# Designing a nanobody against a Pseudomonas phage tail protein

Target, a phage tail protein from Pseudomonas: MSAPDFVARVGELDSLLAFYASVPTEYRDDIQDVLLYAQLFASHLNDFQGQWHNWMHYYRDRLESHGFVRQNLVIKDAVLLSSVSDFETASFRLASSVASAEVSALVRGAVRWLGIRDMATAYFRGGGFSESRGSMQIVPCEMTNDGLPSVMLCALRVGVDHGSAGMRRLVLHFKGGSYRFEPQRYAARRASVQGYLADKSHAVIRAFDPSELGLLAP

Starting nanobody, numbered sequentially along the chain: QVQLQESGGGLVQAGGSLRLSCAASGSTSNIVFNGWYRQAPGKLRELVAAIFSSGDEFYADSVKGRFTISRDNAKNTVYLQMNSLKAEDTAVYYCNADKYVSGKLQSYWGQGTQVTVSS

Structure prediction before any mutation:
């Protein structure tokens, strides 16, 4: 089974980036910079926790103006979840709509690792749910046959369904898609983005062991 | 530390124009974001326009096409050109600068300048 050779947390958000071995270093550097820049841009304009739909709009707009060419767009809102099993099923189906079969296991592992599954479990057992921790992004990257990277965005937000008097339900929102990264479209902006990020790229891209996602059983 | 000084506010007739200036002094390196906010009486402060050190710009829908933000790096000054002013543009306008200090975002604010649009 193929596994990514690099995984990292991007920025201060629950956003995971994964590169498969085929992705060359120069593309990795550009992709990391654009993802981080788009996060910071969107965060100057909207509160990530309270204005997530607007935040995602500006985030995606920055990706698309910085070399991410949209191949597919998947948006699903207000999916009601009555159990952890519903959460797992919905999350997998939505992630599979934008990710290859080879990377779907990564998405499932990341959902568990970021702790949203554990929070959903606690909620359905009678505990609280922290909506300030309900959002996540998973961004797997692999090379396509045309020699350019495919970048997949799986963005999820989970909150409490406040319209369910006496019944515990969660509401799932998904804003995802697939992109081809075209470095020539980004080239004119590279220096200005690098200048914007100058003091932050190492401090906010935090690599970790891919085995923590449960993908490799050495 | 960054100090910000607004100027250029005042009274103007509807349909008229004003240009606000925000001069920055002190430790102005690493400013990554400059914003113009406004606050009318009884209203929450809102972001009106912004310019990023990358060159990207943002405008609130209520001012798109009428307001233009710009930056003169030689003067450490950010401008807000406000055209086709309306009564609802009446507010105190605040300039803001964000910079990273030891990896943390720090926000700095001016004292505000009044803009009043009369009909």
């Amino acid at each position: 089974m193929s596994a990514p050779d690099f995984v990292a947390r991007v920025g201060e958000l629950d956003s995971l980036l994964a590169f498969y071995a085929s992705v060359p270093t120069e593309y990795r550097d550009d992709i990391q910079d654009v993802l981080l820049y788009a996060q910071l841009f969107a965060s100057h304009l909207n509160d990530f926790q309270g204005q997530w739909h607007n935040w995602m709009h500006y985030y995606r707009d920055r990706l698309e103006s910085h070399g991410f060419v949209r191949q597919n767009l998947v948006i699903k809102d207000a999916v009601l979840l009555s159990s952890v099993s519903d959460f797992e099923t919905a999350s997998f189906r939505l992630a599979s709509s934008v990710a290859s079969a080879e990377v779907s296991a990564l998405v499932r592992g990341a959902v568990r690792w970021l702790g949203i599954r554990d929070m959903a479990t606690a909620y359905f057992r009678g505990g609280g749910f922290s909506e300030s921790r309900g959002s996540m992004q998973i961004v797997p990257c692999e090379m396509t046959n045309d020699g350019l990277p495919s970048v997949m965005l799986c963005a999820l937000r989970v909150g409490v369904d406040h319209g369910s008097a006496g019944m515990r339900r969660l509401v799932l929102h998904f804003k995802g898609g697939s992109y081809r990264f075209e470095p020539q479209r980004y080239a004119a902006r590279r220096a200005s983005v690098q200048g914007y990020l100058a003091d932050k790229s190492h401090a906010v891209i935090r690599a970790f062991d891919p085995s923590e996602l449960g993908l490799l059983a050495p | 530390q960054v100090q910000l000084q607004e100027s250029g506010g005042g009274l103007v007739q509807a349909g008229g124009s004003l240009r606000l200036s925000c001069a920055a002094s002190g430790s102005t390196s690493n400013i990554v974001f400059n914003g113009w906010y406004r606050q009318a009486p009884g209203k929450l402060r809102e972001l009106v326009a912004a310019i990023f050190s990358s060159g990207d710009e943002f405008y609130a829908d209520s001012v798109k096409g009428r307001f233009t933000i710009s930056r003169d790096n030689a003067k450490n000054t950010v401008y807000l050109q406000m055209n086709s002013l309306k009564a609802e543009d009446t507010a105190v306008y605040y300039c803001n600068a964000d910079k990273y200090v030891s990896g943390k975002l720090q926000s700095y604010w001016g004292q505000g300048t009044q803009v009043t649009v009369s009909s």

All structures and binding outcomes here are computed predictions, not assay results.

## Round 1

Problem: Should I expect editing the nanobody's phenylalanine 52 to histidine and aspartate 98 to serine to boost binding?

Solution: No, a steep decline is predicted, and the starting design remains the running best. Phe52, in CDR2, rests against target Phe41 and His44, while Asp98, in CDR3, hydrogen-bonds to that histidine. The variant cannot be placed reliably on the target. A more polar ring and a shorter side chain may both weaken the hold on this helix.

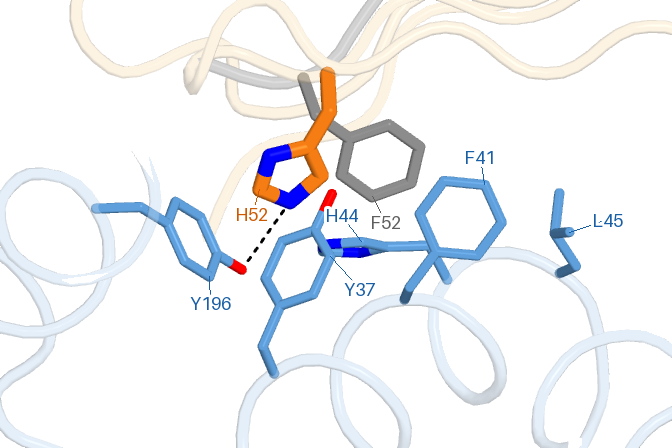
Phenylalanine 52 to histidine near target Phe41 and His44, with the old side chain gray, the new one orange and target residues blue. These views use one predicted model apiece and draw its polar contacts as dashes; the discussion ignores those that don't recur across predictions.

## Round 2

Problem: Characterise the effect of phenylalanine 58 to isoleucine and leucine 105 to glutamine on binding.

Solution: Unfavourable: predicted binding suffers, and neither edit is kept. The binder's Phe58, in CDR2, lies against target Leu45 and Tyr58. Isoleucine keeps the tyrosine contact but trades Leu45 for Phe41, while binder Phe33 picks up Leu45. In CDR3, Gln105 meets target His44 as leucine did. The missing aromatic ring is a plausible cause.

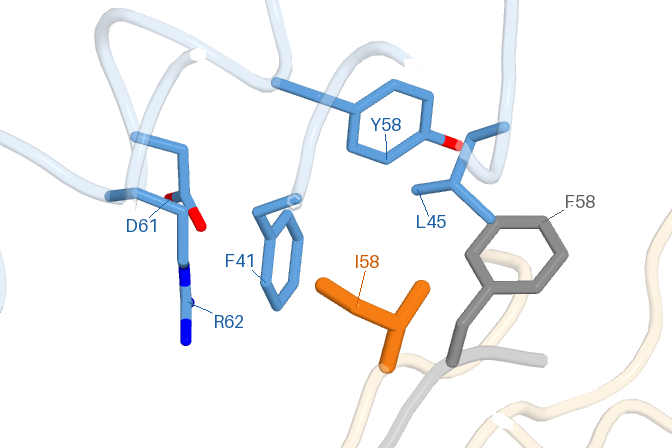
Phenylalanine 58 to isoleucine beside target Phe41, Leu45 and Tyr58.

## Round 3

Problem: Might a variant with threonine 28 to valine and serine 54 to threonine bind more poorly?

Solution: No; it should bind better, and it becomes the running best. Position 28, in CDR1, makes no lasting contact either way. In CDR2, Thr54 preserves serine's hydrogen bond to target Tyr37. It loses a backbone hydrogen bond with target Ser192 but stays against that residue and now reaches Tyr196. The added methyl group probably improves the fit, though this edit is not tested alone.

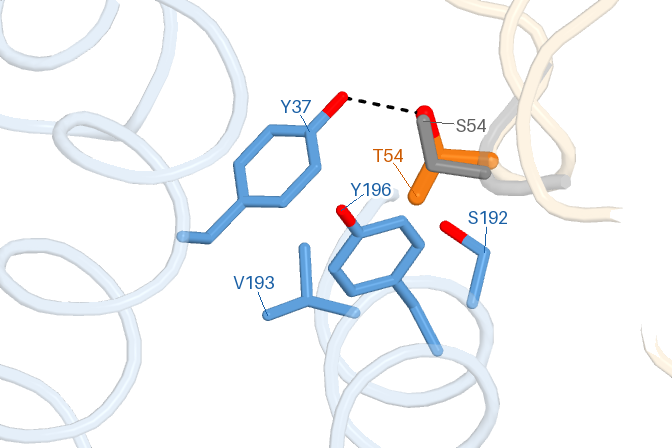
Serine 54 to threonine among target Tyr37, Ser192 and Tyr196.

## Round 4

Problem: Should I expect tyrosine 100 to glutamate and glycine 103 to arginine to boost binding?

Solution: No, expect a large decline, so both CDR3 edits are dropped. Tyr100 leans on target Lys200 and His202. Glutamate instead forms a salt bridge with Lys200 and a hydrogen bond to Tyr196, while Arg103 only grazes target His202. Contacts also shift elsewhere, with binder Phe58 leaving target Leu45. The new polar bonds may not repay the loss of a broad ring surface.

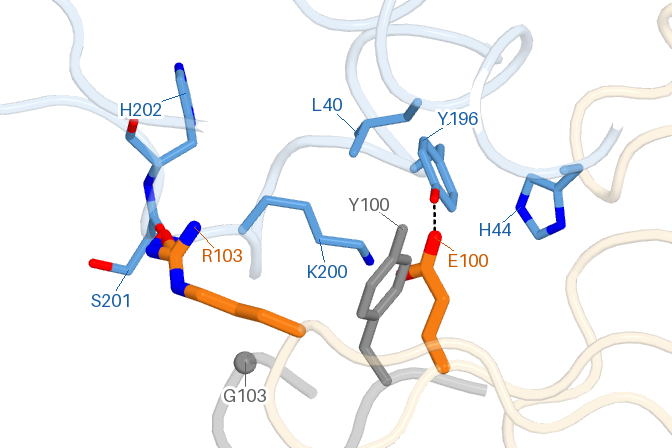
Tyrosine 100 to glutamate and glycine 103 to arginine near target Tyr196, Lys200 and His202.

## Round 5

Problem: Characterise the effect of phenylalanine 33 to leucine, phenylalanine 58 to leucine and leucine 105 to serine.

Solution: Strongly unfavourable in the prediction, and the running best stands. Leu33, in CDR1, still contacts target His44, and Ser105 swaps a nonpolar contact with that histidine for a hydrogen bond. Leu58 retains target Leu45 and Tyr58 and adds Phe41. The contacts alone do not explain the drop, though smaller side chains may fill the interface less well.

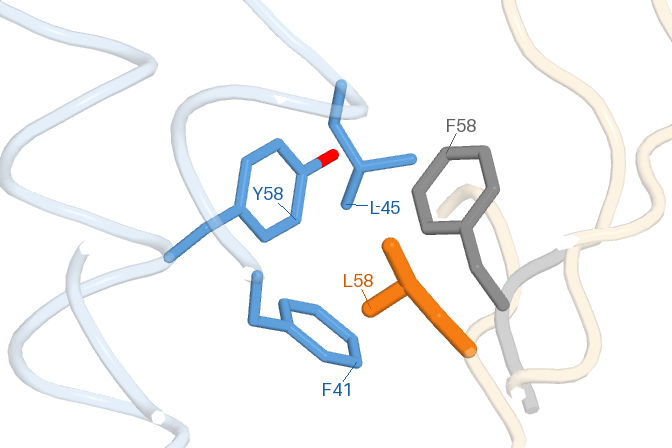
Phenylalanine 58 to leucine beside target Phe41, Leu45 and Tyr58.

## Round 6

Problem: Might asparagine 30 to valine, phenylalanine 33 to tyrosine and phenylalanine 52 to tyrosine give poorer binding?

Solution: Yes, much poorer binding is expected, and the edits are discarded. Asn30, in CDR1, only brushes target Asp199, but both phenylalanines press against target His44. No dependable complex emerges for the variant. The added hydroxyls may lack room or hydrogen-bonding partners, although the valine could also contribute.

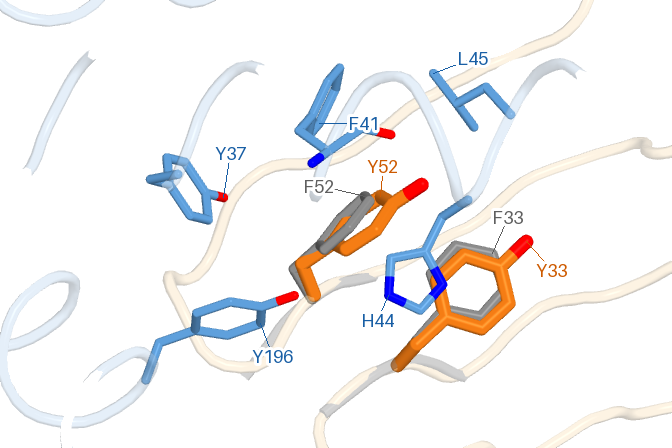
Phenylalanines 33 and 52 to tyrosine, overlaid on the earlier design's pose near target Phe41 and His44.

## Round 7

Problem: Should I expect asparagine 30 to arginine and tyrosine 100 to phenylalanine to boost binding?

Solution: Yes, a boost is likely, and both edits join the running best. The long, positive Arg30 turns a glancing contact with target Asp199 into a salt bridge. Phe100 stays against target Lys200 and exchanges His202 for Tyr196, while the backbone of binder Gly103 gains a hydrogen bond to Lys200. Either edit could account for the gain.

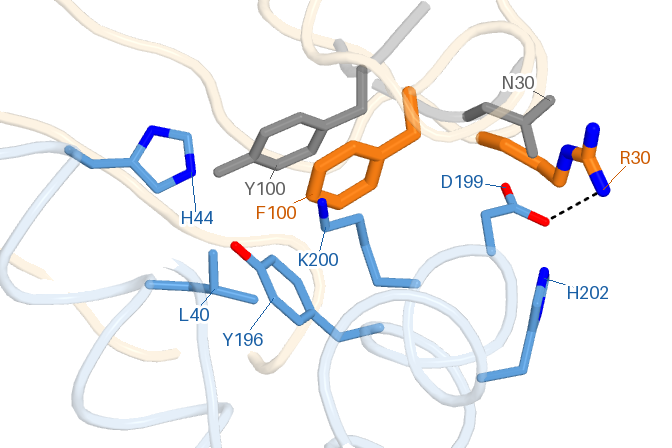
Asparagine 30 to arginine and tyrosine 100 to phenylalanine near target Tyr196, Asp199 and Lys200.

## Round 8

Problem: Characterise the effect of phenylalanine 52 to glycine, serine 53 to arginine and leucine 105 to phenylalanine.

Solution: Unfavourable: modelled binding suffers badly, so none is retained. Glycine removes the ring that covers target Phe41 and His44. The other edits add bulk where Ser53, in CDR2, skims target Tyr196 and Leu105 meets His44. The variant's placement is uncertain, so a cavity and crowding are only possible explanations.

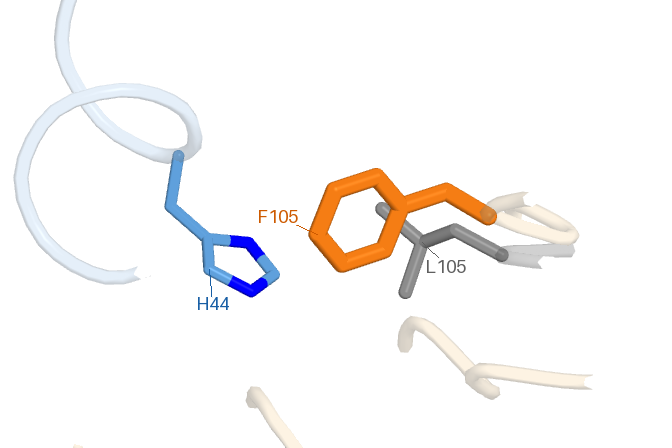
Leucine 105 to phenylalanine, overlaid on the earlier design's pose beside target His44.

## Round 9

Problem: Might phenylalanine 58 to leucine and leucine 105 to glycine give poorer binding?

Solution: Yes, far poorer binding is expected, and the running best is unchanged. Leu58 again contacts target Phe41, Leu45 and Tyr58. Gly105 has no side chain to reach target His44, and binder Asp98 also loses its hydrogen bond and contact there. Uncovering this histidine probably hurts, as may losing the binder's ring at 58.

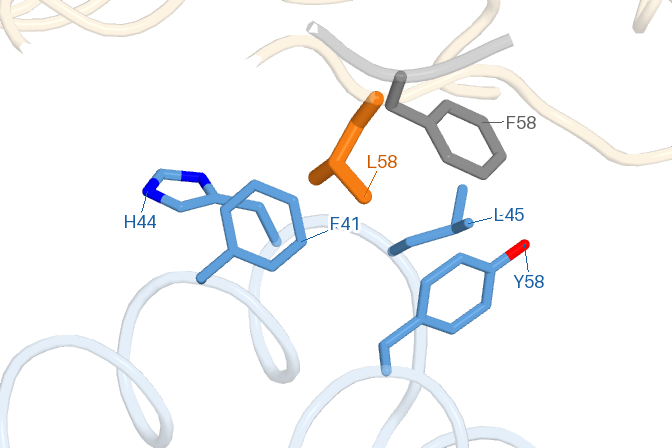
Phenylalanine 58 to leucine near target Phe41, Leu45 and Tyr58.

## Round 10

Problem: Should I expect phenylalanine 52 to aspartate and aspartate 56 to lysine to boost binding?

Solution: No, a severe decline is predicted, and both are rejected. Asp56, in CDR2, hydrogen-bonds to target Tyr37 and forms salt bridges with Arg62 and Arg189. Lysine would bring positive charge to those arginines, while Asp52 would put a charge against target Phe41. Either mismatch could explain why the variant finds no convincing binding position.

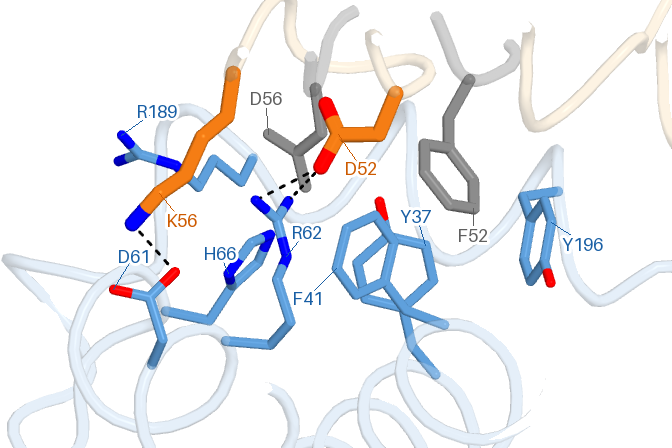
Aspartate 56 to lysine and phenylalanine 52 to aspartate near target Tyr37, Phe41, Arg62 and Arg189.

## Round 11

Problem: Characterise the effect of phenylalanine 33 to aspartate and glycine 103 to valine.

Solution: Very unfavourable by prediction, so neither carries forward. Asp33 removes an aromatic partner of target His44, and Val103 adds a branched side chain where the binder's backbone bonds to target Lys200. With no trustworthy model of this complex, lost ring contact and a strained loop both remain possible.

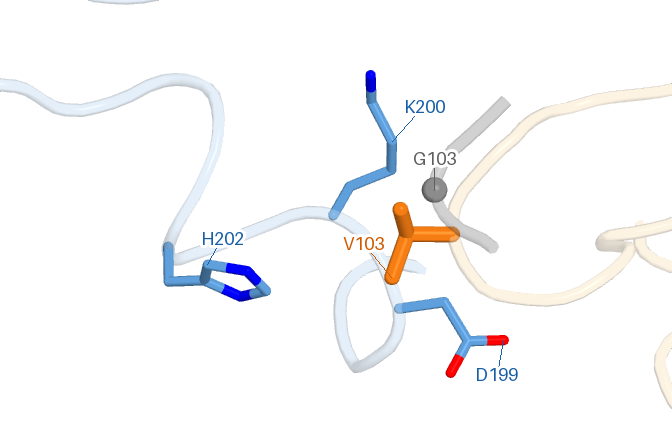
Glycine 103 to valine, overlaid on the earlier design's pose near target Asp199, Lys200 and His202.

## Round 12

Problem: Might glutamate 57 to leucine, phenylalanine 58 to tyrosine and aspartate 98 to arginine give poorer binding?

Solution: No; this variant should bind better, and it becomes the running best. Leu57, in CDR2, lightly touches target Phe41, where glutamate had no lasting contact. The binder's Tyr58 keeps a ring against target Leu45 and Tyr58. Arg98 maintains the hydrogen bond to target His44 and also bonds to its backbone. Arginine's longer reach is a plausible benefit, but the edits share the credit.

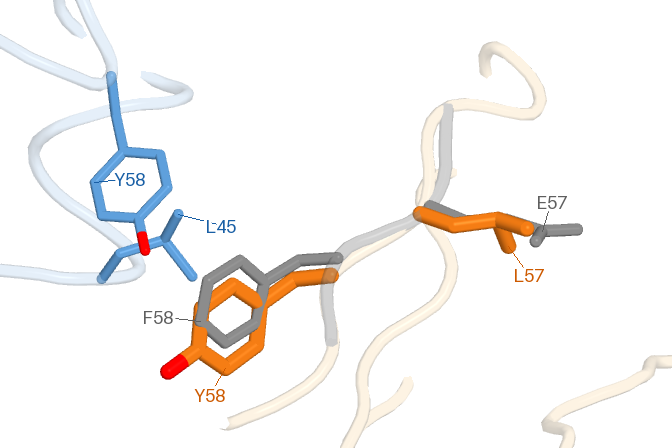
Phenylalanine 58 to tyrosine and glutamate 57 to leucine, shown with target Leu45 and Tyr58.

## Round 13

Problem: Should I expect threonine 54 to histidine and phenylalanine 100 to valine to boost binding?

Solution: No, expect a sharp decline, leaving the running best in place. Thr54 nestles among target Tyr37, Ser192 and Tyr196, where histidine may be too large. Valine may be too short to span target Tyr196 and Lys200 as Phe100 does. The variant's docking is too uncertain to confirm either idea.

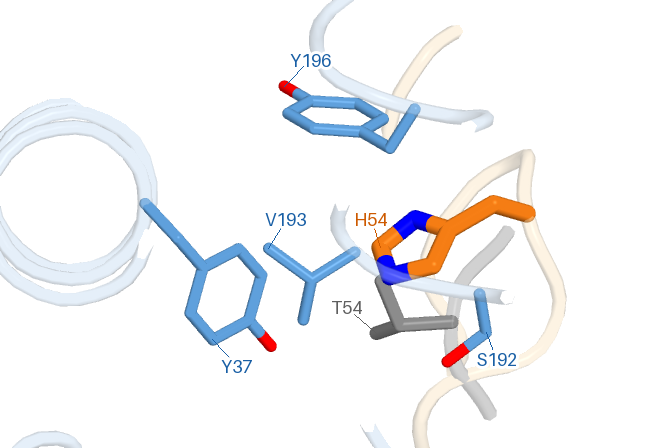
Threonine 54 to histidine among target Tyr37, Ser192 and Tyr196.

## Round 14

Problem: Characterise the effect of leucine 57 to phenylalanine and phenylalanine 100 to tyrosine.

Solution: Neutral: predicted binding is essentially unaltered, and the edits are not adopted. Phe57, like leucine, only brushes target Phe41. Tyr100 keeps phenylalanine's contacts with target Tyr196 and Lys200, and binder Arg30 settles against Asp199. Either ring appears to suit position 100, hinting that the gain in round 7 did not depend on removing the hydroxyl.

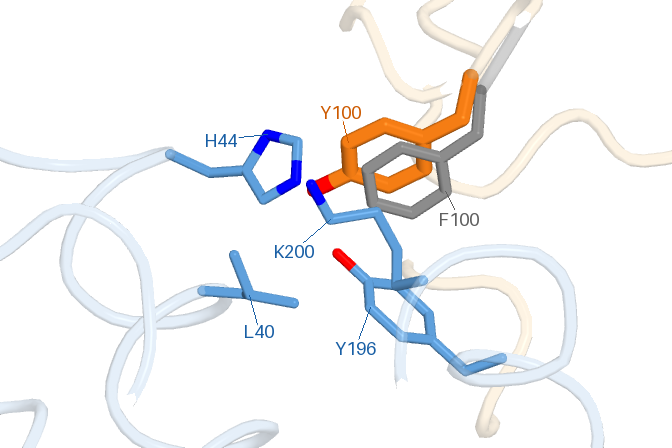
Phenylalanine 100 to tyrosine near target Tyr196 and Lys200.

## Round 15

Problem: Might glycine 103 to aspartate and leucine 105 to glutamine give poorer binding?

Solution: No; binding should be similar, and the running best stays. Asp103 keeps the backbone hydrogen bond to target Lys200, adding a salt bridge there and a backbone bond with Asp199. However, Gln105 has only slight contact with target His44, and binder Arg98 loses its bond to that residue's backbone. Gains and losses may cancel.

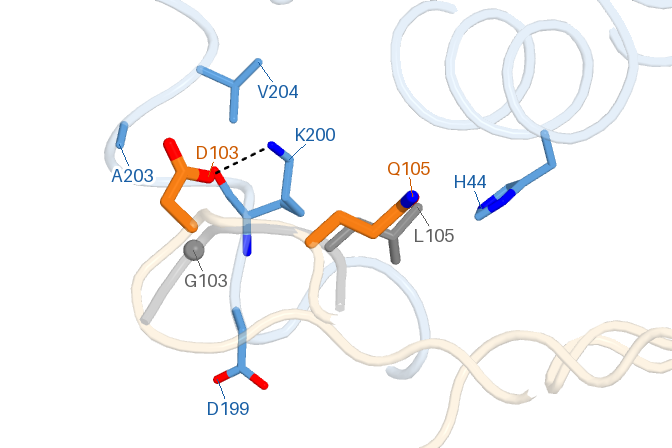
Glycine 103 to aspartate and leucine 105 to glutamine near target His44, Asp199 and Lys200.

## The resulting design

The best design comes from round 12 and carries the edits of rounds 3, 7 and 12. It is predicted to bind far better than the starting nanobody, with a confidently modelled interface.

Its sequence: QVQLQESGGGLVQAGGSLRLSCAASGSVSRIVFNGWYRQAPGKLRELVAAIFSTGDLYYADSVKGRFTISRDNAKNTVYLQMNSLKAEDTAVYYCNARKFVSGKLQSYWGQGTQVTVSS

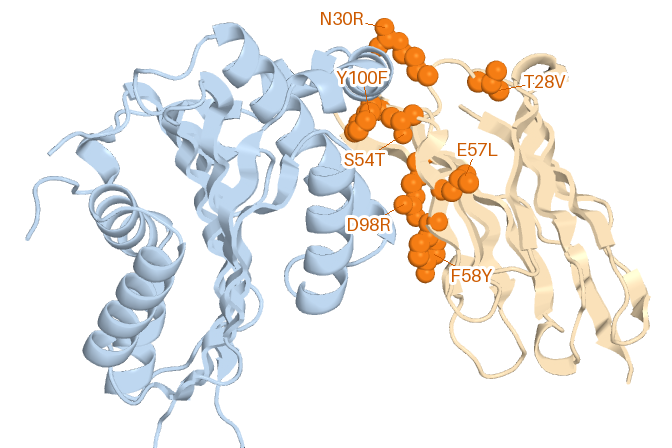
The whole final complex, with the target pale blue, the binder pale orange and side chains that differ from the start as orange spheres.

## What this target wants from a binder

The predictions favour aromatic cover for the target's Phe41, His44, Leu45 and Tyr58: phenylalanine at binder positions 33 and 52, and tyrosine or phenylalanine at 58. Binder Arg98 and Leu105 complete the hold on target His44.

They also favour a small hydroxyl-bearing residue at binder position 54, preferably threonine, and aspartate at 56 facing target Arg62 and Arg189. Binder position 100 suits phenylalanine or tyrosine against target Tyr196 and Lys200, with binder Val32 also meeting Tyr196. Glycine or aspartate at 103 preserves the backbone bond to target Lys200. Binder Val28, Arg30 and Leu57 are retained but make no firm contact in the final model.

Since edits always come in groups, the warnings are inferences. The predictions argue against replacing the binder's rings at 33, 52, 58 and 100 with smaller or charged side chains, adding hydroxyls at 33 and 52 together, placing a bulky residue at 54, reversing the charge at 56, or shrinking 105 to serine or glycine.